User: The target is the flagellar FliJ protein from Curvibacter.

Target sequence: MAASHGLQVALEHATRLRDAAVQRLAQARLARQRAQQQMDQLTGYSGETEQRWLIRGQLGMAPEVMFHHRQFMARLDQTIELQKTQMARHDQLVQDAERELTQAELRLVSLRQVIQRRQRDAAAALQRREQKEVDELAASRHRLKIQPTA

Starting minibinder: SNEAKRAEIKKQRDIVAKLSKIAVEFGEDAPGDNSAAIAKAEKDNAEVQAKYADVPDDELDKALAQLGEIIDKLAQLIIKIKKQ

Modelled complex:
């Protein structure tokens, strides 16, 4: 016997919610990946610039060039620090989406277990009813053999 | 909660303002003509401050996503200015 219509509707709804949570997680992961790529560009650029500064510093630099470089590095460092807070936000959004998906999947498992249990209970009840009918028929046939028709 | 999302919007508006100022300063100091990049950074910041000052409850998630994209674009603009 199929699960009740109400449980089947609930299962379909929970499936749609789980599928939406999968899509939201994929979107959050893509956003984090893009933000990580930007962070890698910023930090790589900072490291390259620092290395060039060390080399040029060994050759001597005018005070105006040194001041400009220090101002540039400070602004680049500030940009990197602001992007670190954005990376932390992206990490949190992925964690939130992962929890949401886990909750949606647990609800699906719970609904499937309820449906399976009701199907097993219904099948067991039907089997008991059918066995009782078989036993009654056998008892009726036994009485007919003992009490011949008049 | 909606209150937490509004606090985050205010924080991201702050980040936009700071990144815009950095982009303007890079554009003014970097060689070449960066007037278009400076104008874009200033325009994006002004639009963000006006548009996200009072976001309806049912638009909070959309606003946070849009602010995240704008922040990423400003960071990319800063990278582009320096690589000239």
């Amino acid at each position: 016997m199929a699960a009740s219509h109400g449980l089947q509707v609930a299962l379909e709804h929970a499936t749609r919610l789980r599928d939406a949570a999968v899509q939201r997680l994929a979107q959050a992961r893509l956003a984090r990946q893009r933000a990580q790529q930007q962070m890698d560009q910023l930090t790589g650029y900072s490291g390259e610039t620092e290395q060039r500064w060390l080399i040029r510093g060994q050759l001597g630099m005018a005070p105006e060039v040194m001041f400009h470089h220090r101002q540039f590095m400070a602004r680049l460092d500030q940009t990197i620090e602001l992007q670190k807070t954005q990376m932390a936000r992206h990490d949190q959004l992925v964690q939130d989406a992962e929890r949401e998906l886990t909750q949606a999947e647990l609800r699906l498992v719970s609904l499937r277990q309820v449906i399976q249990r009701r199907q097993r209970d219904a099948a067991a009840a039907l089997q008991r009813r059918e066995q009782k009918e078989v036993d009654e028929l056998a008892a009726s046939r036994h009485r007919l053999k003992i009490q011949p028709t008049a | 909660s909606n209150e937490a999302k509004r606090a985050e919007i205010k924080k991201q508006r702050d980040i936009v303002a700071k990144l815009s100022k950095i982009a303007v300063e890079f554009g003014e100091d970097a060689p070449g003509d960066n007037s278009a990049a400076i104008a874009k950074a200033e325009k994006d910041n002004a639009e963000v401050q006006a548009k996200y000052a009072d976001v309806p409850d049912d638009e909070l998630d959309k606003a946070l996503a849009q602010l995240g994209e704008i922040i990423d674009k400003l960071a990319q603009l800063i990278i582009k200015i320096k690589k000239q």

All structures and effects on binding here are a model's predictions, with no assay behind them.

What does I71L do to the binder?

Expert: I71, in the binder's third helix, rests against target Q86. The mutant is predicted to bind far worse, and it has no reliable bound pose. Leucine is as large and hydrophobic as isoleucine, so the branching of the side chain may matter here. The parent sequence keeps I71.

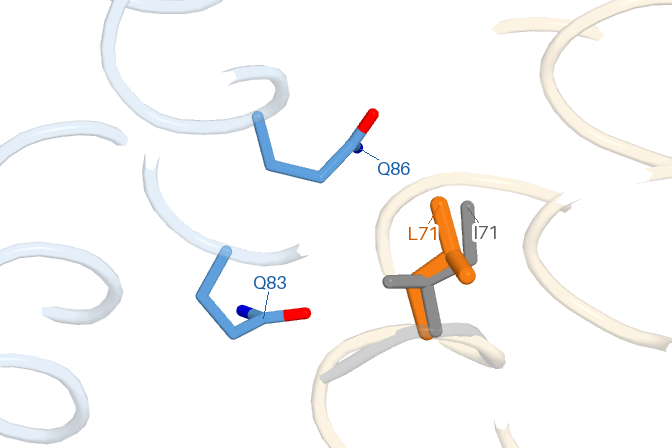
I71L overlaid on the parent's pose near target Q83 and Q86, with the old side chain gray, the new one orange and target residues blue. Dashes in these pictures mark polar contacts in a single prediction; the text counts only contacts that most of the models share.

User: What about F26L?

Expert: F26, in the binder's first helix, lies against target F72, R75 and L76. Affinity is expected to stay about the same, and the replacement is not carried forward. Leucine loses L76 but still reaches F72 and R75, which suggests that a smaller hydrophobic group covers enough of this patch.

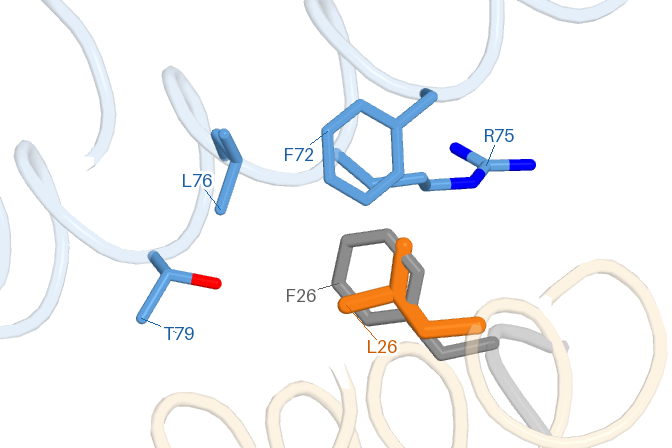
F26L with target F72, R75, L76 and T79.

User: How does I71W fare?

Expert: This puts a large aromatic ring in place of the isoleucine touching target Q86. It is expected to reduce affinity, so I71 stays. The binder cannot be placed with confidence, perhaps because tryptophan fits poorly where a compact side chain sat.

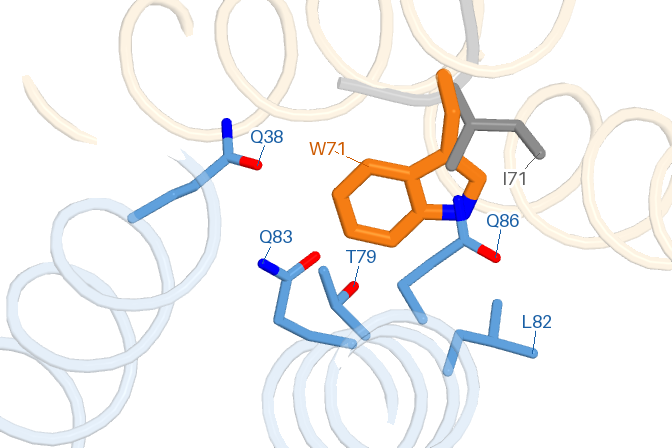
I71W with target Q38, T79, L82, Q83 and Q86.

User: And E8L?

Expert: E8, in the binder's first helix, forms a salt bridge with target R89. The mutant is predicted to bind worse and is set aside. Its pose is uncertain, but leucine has no charge to pair with arginine, so loss of the bridge is a likely cause.

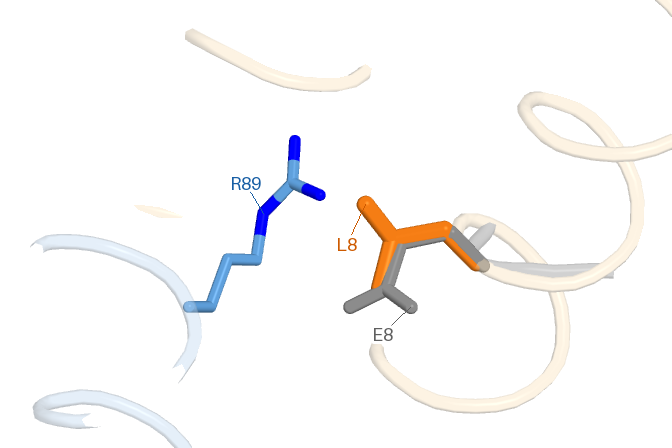
E8L overlaid on the parent's pose beside target R89.

User: What happens with I22V?

Expert: Binder I22 sits in the first helix against target Q78. Valine is expected to reduce affinity sharply, and I22 is retained. No dependable complex emerges. Valine is only one carbon smaller, so the packing may rely on isoleucine's full reach.

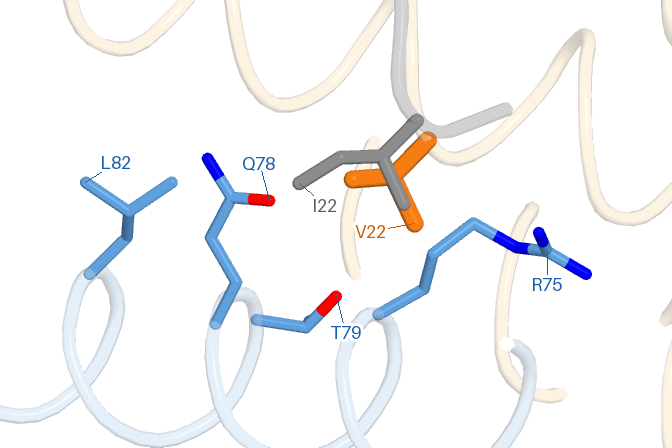
I22V with target R75, Q78, T79 and L82.

User: What does F26Q do?

Expert: It swaps the ring covering target F72, R75 and L76 for a polar amide. The mutant is predicted to bind far worse and is dropped. There is no trustworthy pose to inspect, but since leucine is tolerated, this position probably needs hydrophobic character more than an aromatic ring.

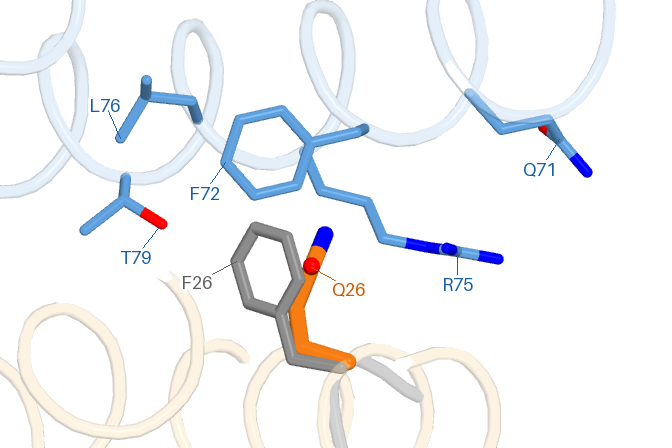
F26Q overlaid on the parent's pose near target Q71, F72, R75, L76 and T79.

User: And I78L?

Expert: I78, in the binder's third helix, only grazes target T79. The replacement is expected to reduce affinity greatly, so the parent sequence stands. The mutant has no clear placement, and so slight a contact does not explain the loss. Isoleucine might help the binder's own helices fit together.

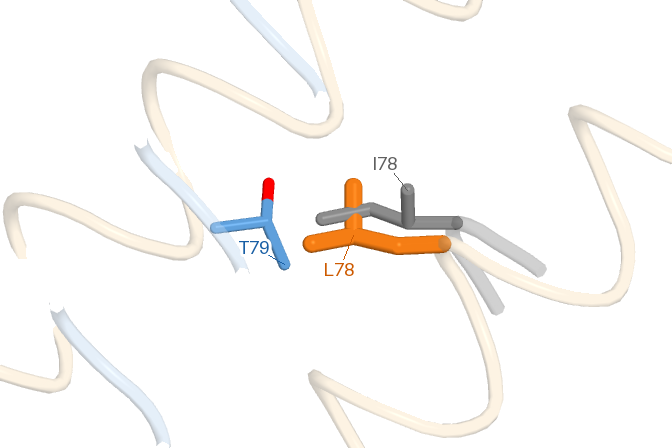
I78L beside target T79.

User: How about K82E?

Expert: K82, near the end of the binder's third helix, leans on target Y45. With glutamate, the design is predicted to bind far worse, and K82 stays. The binding geometry is unresolved. Lysine's long chain and positive charge can both suit an aromatic ring, and a shorter, negative side chain is plausibly a poor substitute.

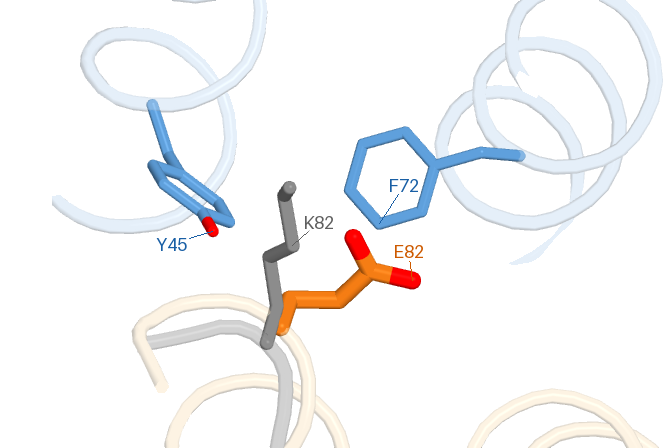
K82E overlaid on the parent's pose near target Y45 and F72.

User: What is the prediction for I71K?

Expert: The isoleucine against target Q86 becomes flexible and charged. This mutant is predicted to bind worse and is not kept. It also lacks a convincing pose. Leucine, tryptophan and lysine all fall short, which points to a preference for isoleucine's shape, though the contacts do not explain why leucine costs the most.

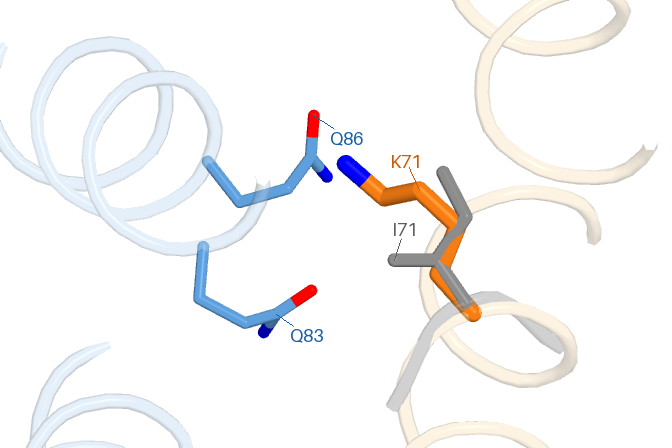
I71K overlaid on the parent's pose near target Q83 and Q86.

User: What about D72A?

Expert: D72, in the binder's third helix, makes a backbone hydrogen bond to target Q38. The mutant is predicted to bind far better and becomes the parent sequence. Alanine keeps that bond and adds no contact, so the contacts alone do not explain the gain. It may come from removing a charge that is costly to bury, or from alanine's stronger tendency to form a helix.

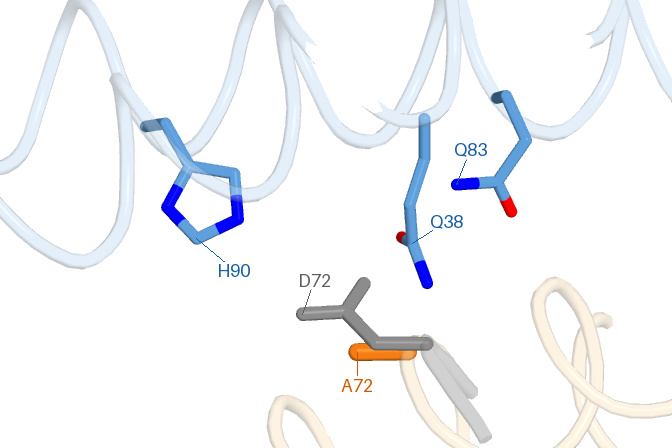
D72A with target Q38, Q83 and H90.

User: And A72L?

Expert: This enlarges the alanine whose backbone bonds to target Q38. It is expected to reduce affinity steeply relative to the new parent sequence, so A72 remains. The model settles on no firm pose. Leucine's forked side chain may be hard to accommodate so near the target helix.

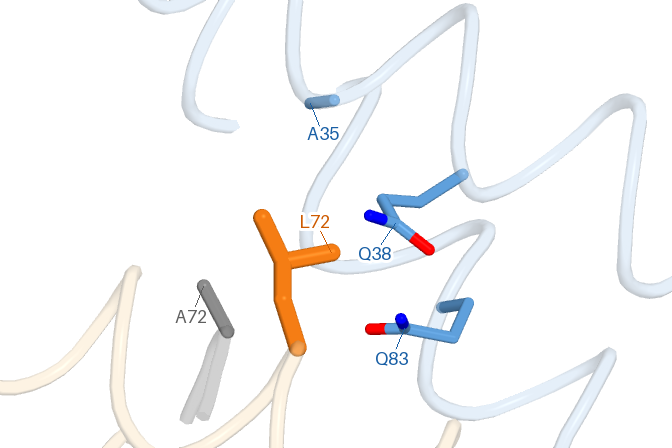
A72L with target A35, Q38 and Q83.

User: What does E8R do?

Expert: In the parent sequence, binder E8 lies against target R89 and forms a salt bridge with it. The mutant is predicted to bind far worse, and E8 is kept. Its placement is unreliable, but two facing arginines would probably repel. Together with E8L, this suggests that the negative charge matters.

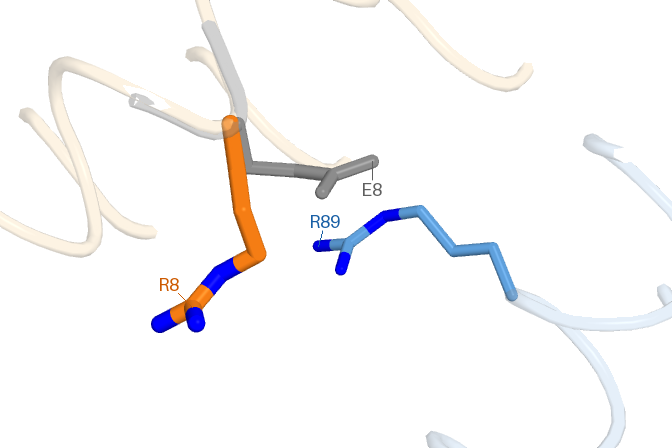
E8R overlaid on the parent's pose beside target R89.

User: How does A75H fare?

Expert: A75, in the binder's third helix, touches target Q83. Histidine is expected to reduce affinity by a wide margin and is not adopted. No well-defined complex results, possibly because a rigid, polar ring is too bulky for the gap between the helices.

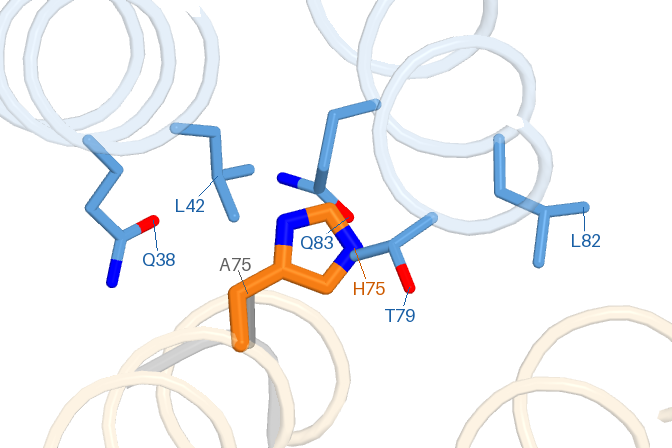
A75H overlaid on the parent's pose near target Q38, L42, T79, L82 and Q83.

User: What happens with A72M?

Expert: Binder A72 meets target Q38 through its backbone hydrogen bond. The mutant is predicted to bind about as well as the parent sequence, which keeps alanine. Methionine preserves the bond and lies along target R34, A35 and Q38, while binder E69 gains a salt bridge with target R34. Its unbranched chain may bend into a space that leucine cannot use, but the added contacts bring no clear predicted benefit.

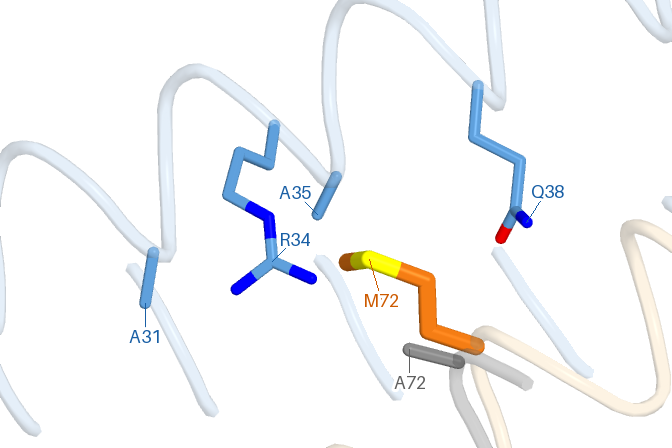
A72M with target A31, R34, A35 and Q38.

User: And K18L?

Expert: K18, in the binder's first helix, rests on target L82. The replacement is expected to reduce affinity markedly, so K18 stays. The binder takes a different pose, with L18 against target Q38, Q41 and L42. One reading is that a new hydrophobic spot encourages a poorer orientation, whereas lysine can offer its carbon chain to L82 and leave its charged tip in water.

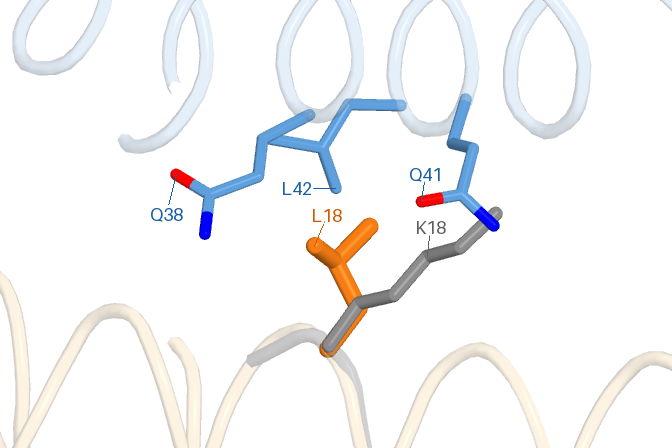
K18L near target Q38, Q41 and L42, with the parent binder overlaid on the mutant's pose.

User: What about I79S?

Expert: I79, in the binder's third helix, nestles against target Q41 and L42. The mutant is predicted to bind far worse and is discarded. Its position on the target is in doubt. Small, polar serine probably cannot replace the hydrophobic contact with L42.

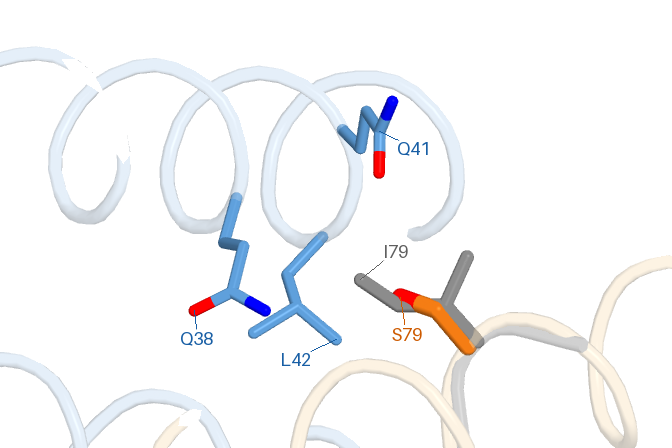
I79S overlaid on the parent's pose near target Q38, Q41 and L42.

User: What does A75V do?

Expert: It adds two methyl groups to the alanine touching target Q83. The replacement is expected to enhance affinity and joins the parent sequence. Valine keeps Q83 and also reaches target Q38, and binder E69 gains a salt bridge with target R34. That bridge also appears with A72M without a clear benefit, so the likelier explanation is that valine fills a small space where histidine does not fit.

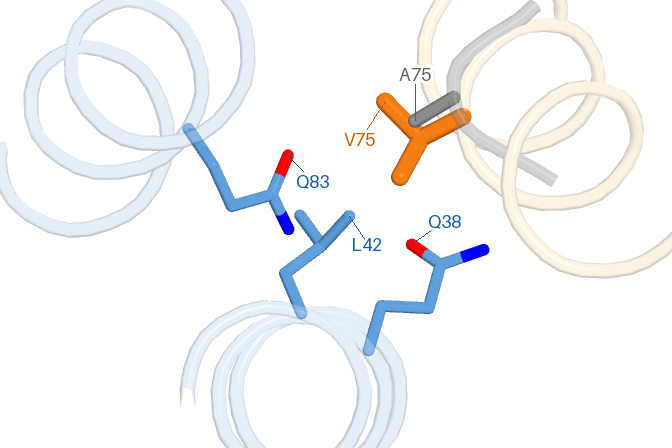
A75V with target Q38, L42 and Q83.

User: Which design ranks best overall?

Expert: The one carrying D72A and A75V, which is predicted to bind far better than the starting design and has a confidently modelled interface.

Its sequence is: SNEAKRAEIKKQRDIVAKLSKIAVEFGEDAPGDNSAAIAKAEKDNAEVQAKYADVPDDELDKALAQLGEIIAKLVQLIIKIKKQ

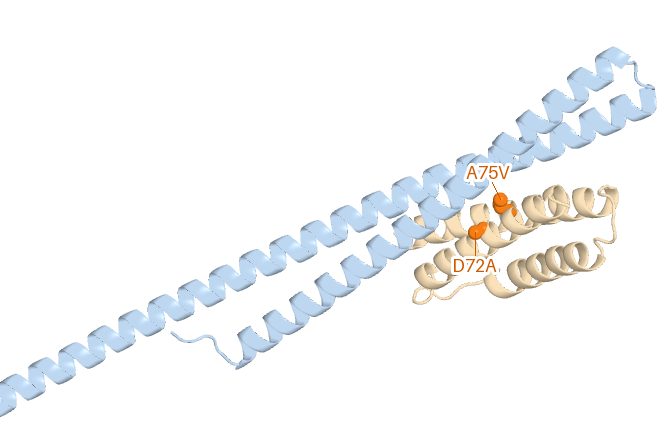
The whole final complex, with the target pale blue, the binder pale orange and the changed side chains, A72 and V75, as orange spheres.

User: What does this target want from a binder?

Expert: The predictions favor two binder helices that lay closely fitted, mostly hydrophobic side chains along the target's helices. On the binder's first helix, they favor a negative E8 opposite target R89, K18 against target L82, and the full length of I22 against target Q78. Position 26 calls for a hydrophobic group, phenylalanine or leucine, at target F72 and R75. Binder E25 and D29 also form salt bridges with R75, though no mutant tests them.

On the binder's third helix, the predictions favor isoleucine at 71 against target Q86, at 78 against target T79, and at 79 against target Q38, Q41 and L42, along with K82 on target Y45. Around target Q38, alanine or methionine suits binder position 72, and valine suits 75.

They argue against reversing the charge at binder positions 8 or 82, placing polar residues at 26 or 79, using aspartate at 72, or introducing a ring at 71 or 75. Hydrophobicity alone does not appear to be enough: leucine at 8, 18, 71, 72 or 78 and valine at 22 are all expected to reduce affinity, so each side chain should match the shape and charge of its site.